# Side-chain preferences of a minibinder against the CinA N-terminal domain

The binder covers a surface where nonpolar side chains from helices and strands lie together, bordered by loops carrying polar and charged groups. This surface belongs to the N-terminal domain of CinA (COG1058) from Bacillota, and the binder is a helical protein of 64 residues. All structures and effects on binding described here are computed, not measured.

Target sequence: MRAEIIAVGTELLLGQIVNTNAQYLSRQLASMGIDVYYQTVVGDNMDRLQEALRLSSSRADIVLLSGGLGPTQDDLTKDALASFLGRSIHIDRIAMDRIERFFMDRGVVMTENNRRQALAVEGGTPLPNETGLAVGNAITHEDTHYIVLPGPPKELIPMFEQEAKHGCYSMY

Starting binder sequence: GEEDFPKSPEGRALAFVLYLNAMHLEQLYAAGDGADPAIVRRAERRYQKWARKVDRFLARVAAQ

Folding the sequences together gives this model.
Amino acid sequence: MRAEIIAVGTELLLGQIVNTNAQYLSRQLASMGIDVYYQTVVGDNMDRLQEALRLSSSRADIVLLSGGLGPTQDDLTKDALASFLGRSIHIDRIAMDRIERFFMDRGVVMTENNRRQALAVEGGTPLPNETGLAVGNAITHEDTHYIVLPGPPKELIPMFEQEAKHGCYSMY
Amino acid sequence: GEEDFPKSPEGRALAFVLYLNAMHLEQLYAAGDGADPAIVRRAERRYQKWARKVDRFLARVAAQ
């Protein structure tokens, strides 16, 4: 069983932040006996994201994407994955209700861009985000599992651990 | 017992992959008539393939 990690963010390419997510995910995968032969850092660009997906899908059983799930126009990860798989994107209602409640509880009007954090890829499973607003996604396509995780470590770590923990407990 | 599976690297990997395949099946079943029956059957066979791998692993652990 082989996995690859695609870290999305221009800030990573420019060395403005350290890719601690790839370190964390690689350590978790190693503790699970899952091989990681490649890690990729790619900028917030549709064509380059899709090329990274094409390469990873050709040589891995599991593709972990981290970052690019925020509310800005440069947050392209879900759009790129959906386009690569030939799937549509829609608003996940549960995730959207959480975002709406977050802004309502603070008395702040939600901007349209914040709705992008509730985007989900057709035929995937939404992954709840306990510490942030961006919903994750797990999609299986043509024998490859894609897992889409937010970029902030405080969001990524609990989300991944919850999914890995679910596998452990749901077996019994 | 139950707390000992999936503590080993092999056990954790098998549990995680089977879970990913179970999620895929759940999404295909939720799509109902929208899911291609051939894709559903392939996903069911794939889930069973991994379920058999888990069964063989549990049998090895029980024999130790």
């Amino acid at each position: 069983m082989r996995a690859e990690i695609i870290a999305v963010g221009t800030e990573l390419l420019l060395g403005q932040i350290v890719n601690t997510n790839a370190q964390y995910l690689s350590r978790q995968l190693a503790s699970m006996g899952i091989d990681v032969y490649y890690q990729t850092v790619v900028g917030d660009n549709m064509d380059r994201l899709q090329e990274a997906l094409r390469l990873s899908s050709s040589r891995a059983d599991i593709v972990l994407l981290s970052g690019g799930l925020g509310p800005t126009q440069d947050d392209l990860t879900k759009d790129a994955l959906a386009s690569f798989l030939g799937r549509s994107i829609h608003i996940d209602r549960i995730a959207m209700d959480r975002i709406e409640r977050f802004f309502m509880d603070r008395g702040v009007v939600m901007t349209e861009n914040n709705r992008r954090q509730a985007l989900a890829v057709e035929g995937g499973t939404p992954l709840p985000n306990e510490t942030g607003l961006a919903v994750g996604n797990a999609i299986t396509h043509e024998d490859t599992h894609y897992i889409v995780l937010p970029g902030p470590p405080k969001e990524l770590i609990p989300m991944f651990e919850q999914e890995a923990k679910h596998g452990c407990y749901s077996m019994y | 017992g139950e707390e000992d599976f999936p503590k080993s690297p092999e056990g954790r990997a098998l549990a995680f992959v089977l879970y990913l395949n179970a999620m895929h099946l759940e999404q295909l079943y939720a799509a109902g008539d929208g899911a291609d029956p051939a894709i559903v059957r392939r996903a069911e066979r794939r889930y069973q393939k991994w379920a058999r791998k888990v069964d063989r692993f549990l049998a090895r652990v029980a024999a130790q």

Each candidate carries one or more binder mutations on top of the running best, which is initially the starting design.

## Helices 2 and 3

Relative to the starting design, E10V/M23L/Q27L makes the predicted interaction much weaker. Originally, along binder helix 2, E10 has no steady contact, M23 rests on target T125 and A138, and Q27 lies against target G123 to T125, hydrogen bonding to T125. Leucine cannot form that side-chain bond, but the candidate has no reliable pose to confirm a cause.

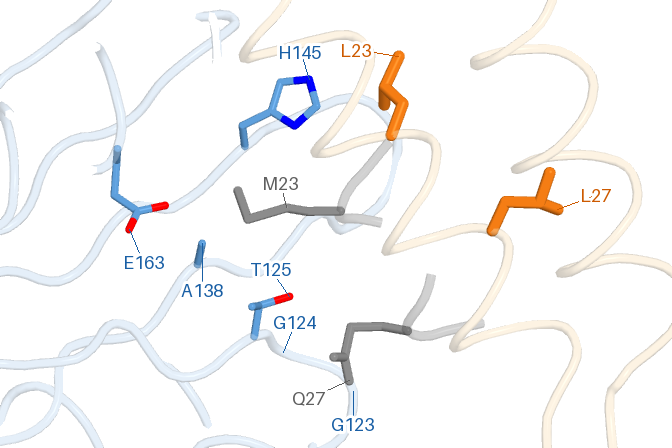
Q27L and M23L, overlaid on the earlier pose near target T125 and A138, with old side chains gray, new ones orange and target residues blue. Throughout, dashed lines are the polar contacts of just the one model drawn; the description keeps to bonds found in a majority of the models.

The expected effect of A15N/R46Y on affinity is detrimental. In the starting binder, A15 touches target M171, while R46 on helix 3 forms a salt bridge and a hydrogen bond with target D143. Losing the positive charge may matter, although this candidate cannot be placed with confidence either.

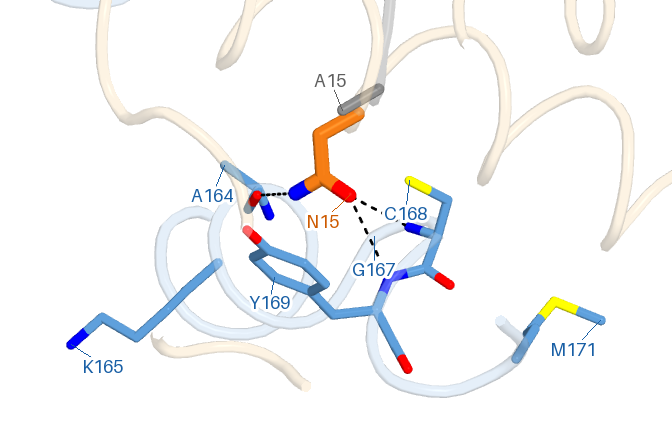
A15N near target C168, Y169 and M171.

If A13M is made, binding is predicted to be better, and this candidate becomes the running best. Alanine at this helix 2 position touches target I34, whereas methionine also reaches target M1. The longer, flexible side chain probably covers more of this nonpolar patch.

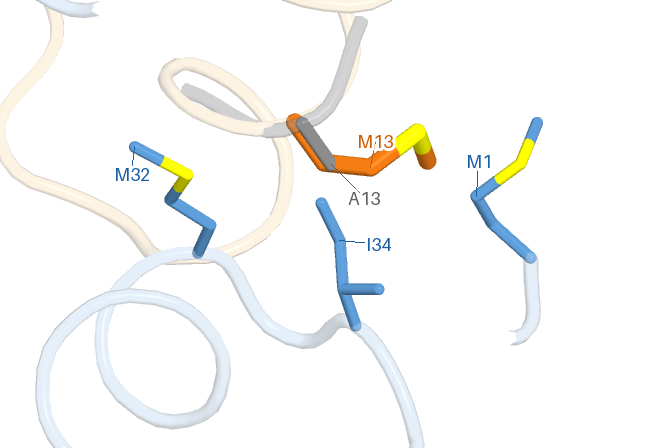
A13M with target M1, M32 and I34.

## Helix 1 and the periphery

Relative to the running best, E2M/G34R strengthens the modelled interaction, and both mutations are kept. On binder helix 1, E2 hydrogen bonds to target Y169, while M2 lies against target C168, Y169 and Y172. Binder loop position 34 has no steady contact before or after. Nonpolar packing at position 2 is a plausible explanation, but neither mutation is tested alone.

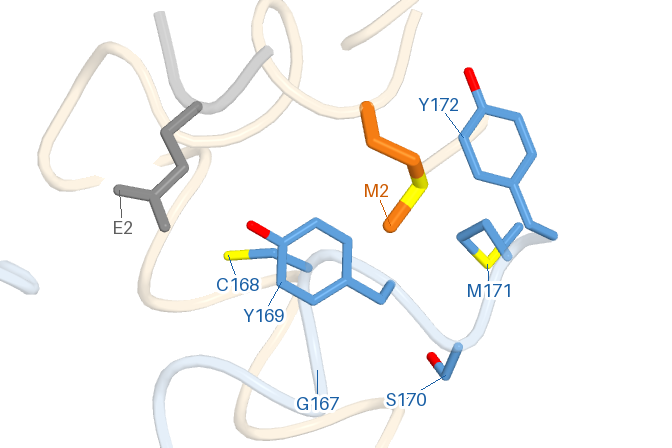
E2M near target C168, Y169 and Y172, with the old binder overlaid on the new pose.

The computed effect of F5L/P9S/I39E on affinity is beneficial, so all three carry forward. Binder position 5 goes from grazing target C168 to grazing Y169, position 9 stays on target M32, and position 39 has no steady partner either way. Binder Y19 trades target H166 for C168 and M171, but the mutated residues' own contacts do not explain the gain.

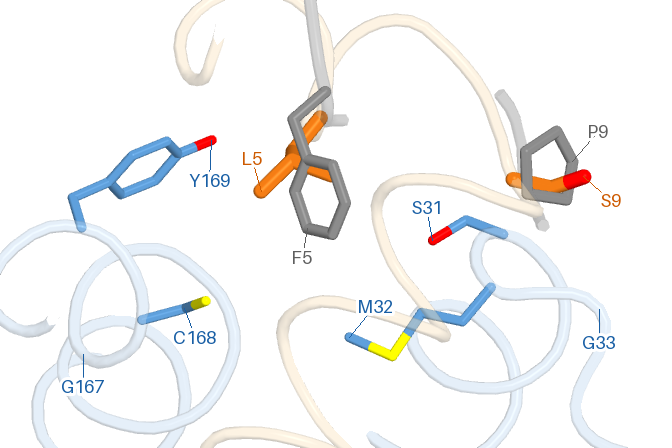
P9S and F5L near target M32, C168 and Y169.

## Contacts around the target's C-terminal segment

With S9Y/Y19T, predicted binding is much poorer. Binder position 9 moves from target M32 to S31. Binder Y19 hydrogen bonds to target E163 and also touches G167, C168 and M171, of which threonine retains only G167. The short side chain appears unable to replace the ring and its far-reaching hydroxyl, though S9Y may share the blame.

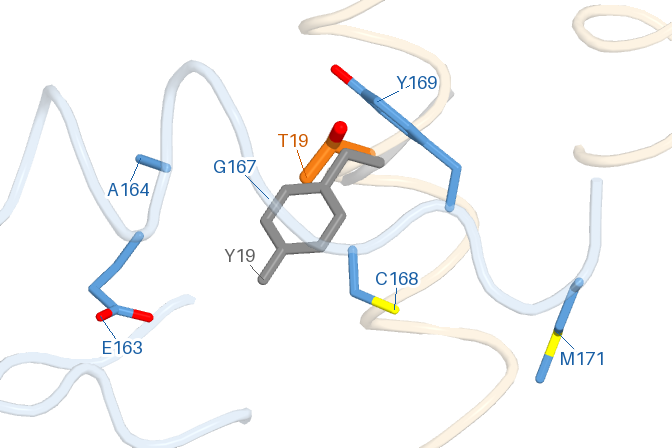
Y19T with target E163, G167, C168 and M171.

Relative to the running best, A15W weakens the predicted interaction. Alanine touches target C168, and tryptophan adds K165 and Y169. The extra contact brings no benefit, suggesting that a small residue lets binder helix 2 sit more comfortably against this segment.

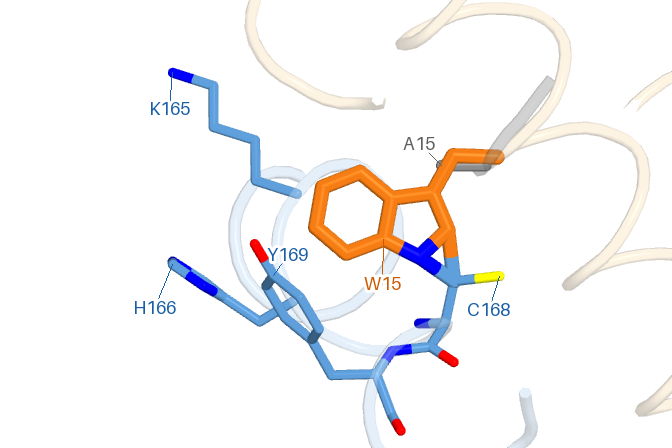
A15W beside target K165, C168 and Y169.

The expected effect of L5K on affinity is unfavorable. Leucine only brushes target Y169, and lysine finds no lasting contact. The pose shifts, with binder A15 and Y19 both leaving target C168, so an uncharged residue here may help seat the binder.

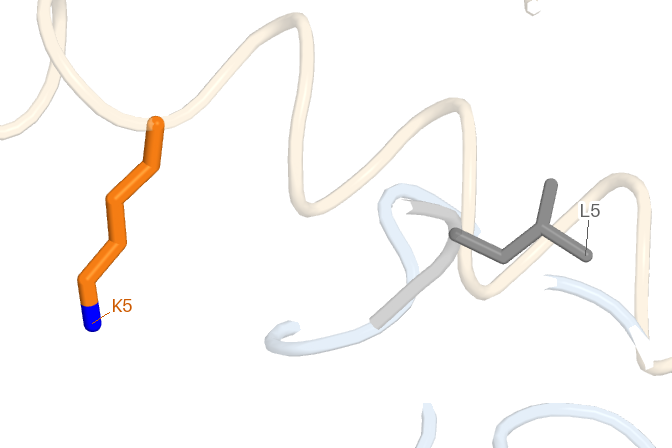
L5K, with the old binder overlaid on the new pose and no target residue near enough to draw.

## The central face of helix 2

If A15I/L20M is made, binding is expected to be much poorer. Binder position 15 still touches target C168, and position 20 still meets target I62, H145 and I147, so the contacts do not explain the loss. Crowding by the branched isoleucine and a looser fit of methionine are both possible.

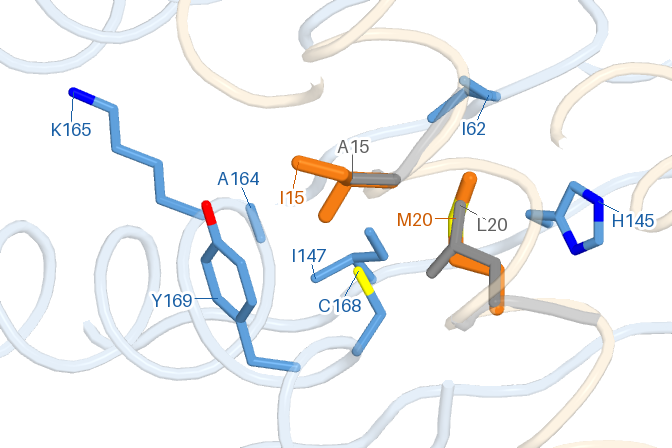
L20M and A15I with target I62, H145, I147 and C168.

Compared with the running best, L18Y/M23A makes the computed interaction much weaker. Beforehand, binder L18 lies on target M171 and Y172, and binder M23 on target T125 and A138. Alanine offers less nonpolar surface and tyrosine needs more room, but without a dependable pose either explanation is tentative.

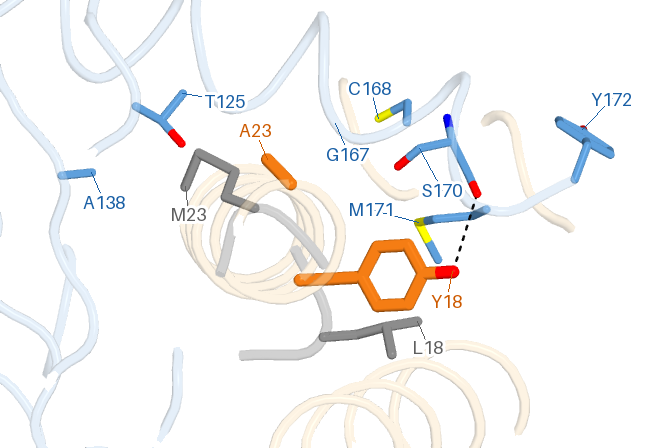
M23A and L18Y near target T125, A138, M171 and Y172.

The predicted effect of F16Y on affinity is strongly detrimental. Binder F16 sits among target M32, I34, I62, I147 and A164. Tyrosine keeps only M32 and I62 of these and picks up E163. Since the sole addition is a hydroxyl, this nonpolar pocket probably tolerates a buried polar group poorly.

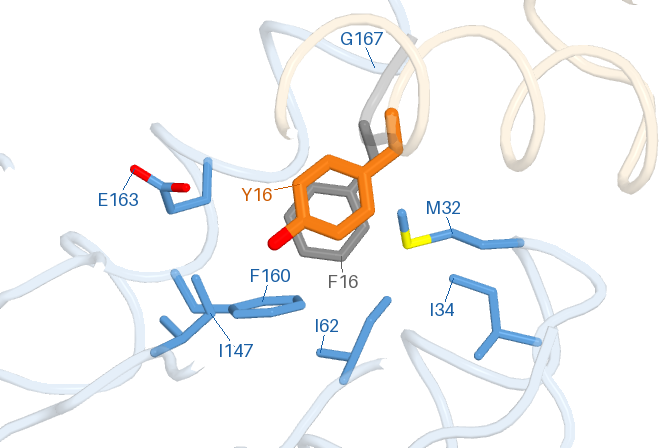
F16Y among target M32, I62, I147 and E163.

With M23R/H24D, modelled binding is poorer. Arginine keeps target T125, loses A138 and forms a salt bridge with E163, while aspartate stays on target T140. Binder Y19 loses its hydrogen bond to that same E163, so the new charge pair may compete with an existing interaction. The aspartate's share is unresolved.

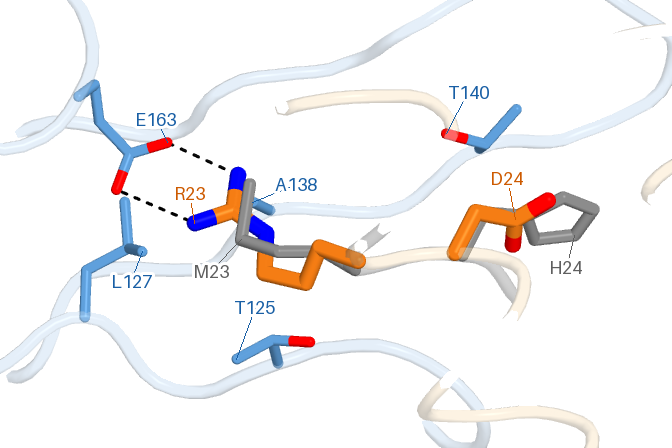
M23R and H24D with target T125, A138, T140 and E163.

Relative to the running best, R12H makes the predicted interaction much weaker. Arginine hydrogen bonds to the backbone of target S31, whereas the shorter histidine rests on target M32 and C168. Binder F16 also loses target I147. The arginine's long reach may help hold helix 2 in register over the pocket.

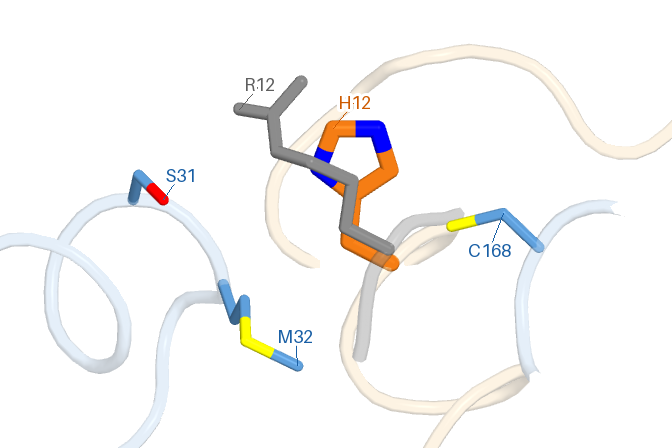
R12H with target S31, M32 and C168.

The computed effect of L18F/N21A on affinity is severely unfavorable. In the running best, L18 contacts target M171 and Y172, and N21 just grazes target H145. No trustworthy pose emerges for the candidate. Together with L18Y, this hints that a ring fits position 18 badly, although both candidates contain a second mutation.

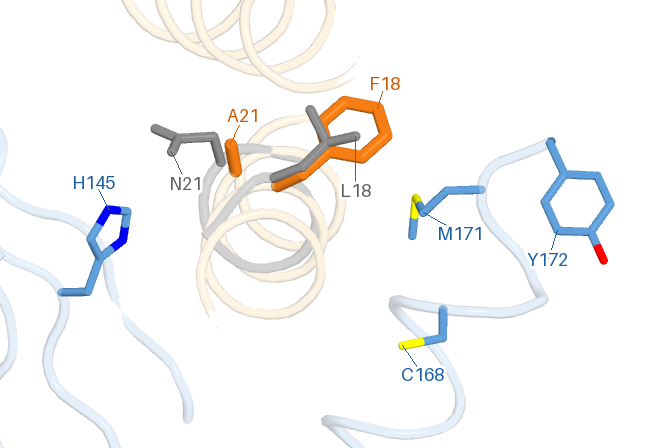
L18F and N21A near target H145, M171 and Y172.

If R12Q/F16H is made, binding is predicted to be far poorer. The binder adopts a different pose, in which glutamine touches target C168 and lacks the bond to S31. Histidine leaves the nonpolar pocket and hydrogen bonds to target E163 and the G167 backbone. These polar contacts apparently cannot replace what the two original residues supply.

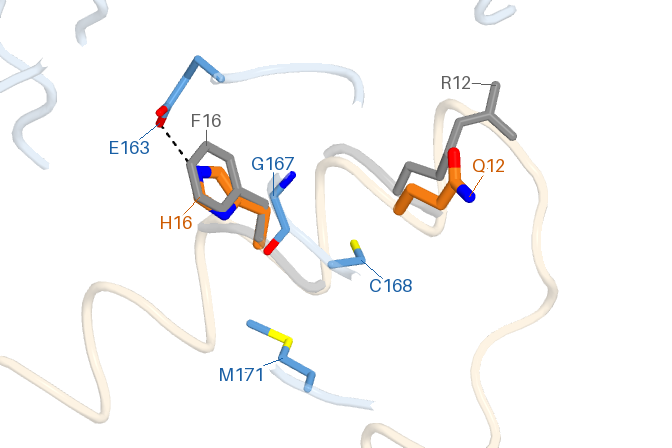
F16H and R12Q near target E163, G167 and C168, with the old binder overlaid on the new pose.

## The rim and the nonpolar pocket

Against the running best, S9Q/H24L weakens the modelled interaction. Glutamine extends from target M32 to S31 and G33 and hydrogen bonds to the A30 backbone, while leucine keeps the contact with target T140. These contacts offer no clear reason for the decline.

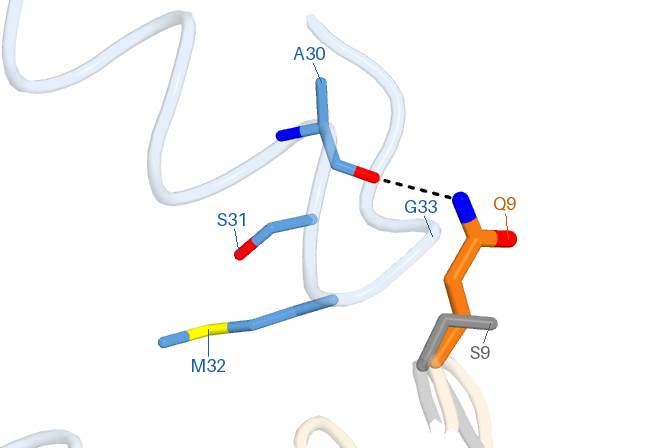
S9Q with target A30, S31, M32 and G33.

The expected effect of M2V/H24N on affinity is beneficial, and this candidate becomes the running best. Binder positions 2 and 24 keep their respective target partners, Y172 and T140. Binder L5 now settles on target Y169 and Y172, and binder A15 gains Y169, although binder F16 loses target I62. Closer seating of helix 1 may contribute, but neither mutation can be credited alone.

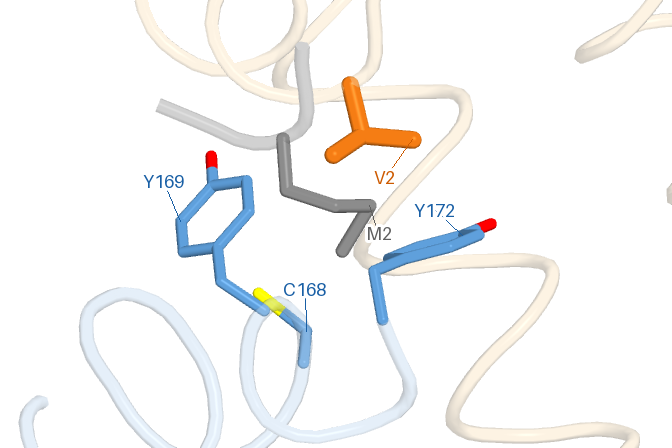
M2V near target C168, Y169 and Y172.

With A15K/F16W, predicted binding is much poorer. Lysine exchanges target C168 and Y169 for G167 and a hydrogen bond to the K165 backbone. Tryptophan gains target L29, I34, I62 and F160 but loses I147. Binder L5 comes away from both target tyrosines, suggesting that the bulkier pair disturbs the surrounding fit.

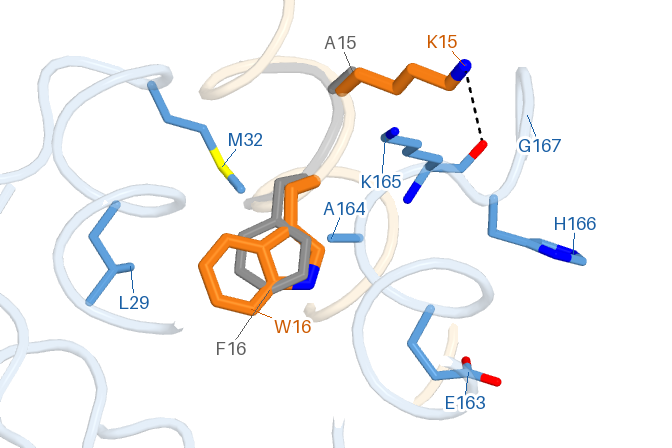
F16W and A15K with target L29, M32, A164, K165 and G167.

## The whole interface

The overall best is the M2V/H24N candidate, which differs from the start by E2V/F5L/P9S/A13M/H24N/G34R/I39E. It is predicted to bind far better than the starting design, and its interface is modelled with confidence.

Final binder sequence: GVEDLPKSSEGRMLAFVLYLNAMNLEQLYAAGDRADPAEVRRAERRYQKWARKVDRFLARVAAQ

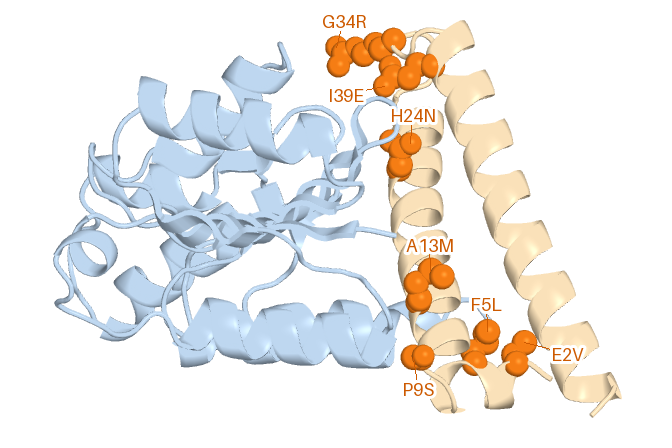
The final complex, with the target pale blue, the binder pale orange and side chains that differ from the start as orange spheres.

The predictions favor an interface carried by binder helix 2. Single mutations give the clearest evidence: phenylalanine at 16 for the pocket of target M32, I147 and A164, arginine at 12 for the target S31 backbone, methionine at 13 for target M1 and I34, and a small alanine at 15 against target C168. Combined mutations support, less directly, keeping leucines at 18 and 20, tyrosine at 19 for target E163, methionine at 23 and glutamine at 27.

At the edges, the favored design sets its nonpolar V2 and L5 against the target's C-terminal tyrosines and its neutral, polar N24 against target T140. Its R42 and R46 pair with target D143, and its E39 with target R87. The predictions argue against polar or larger rings at binder position 16, bulk at 15, a shorter residue at 12 and lysine at 5, even where the replacement makes new contacts.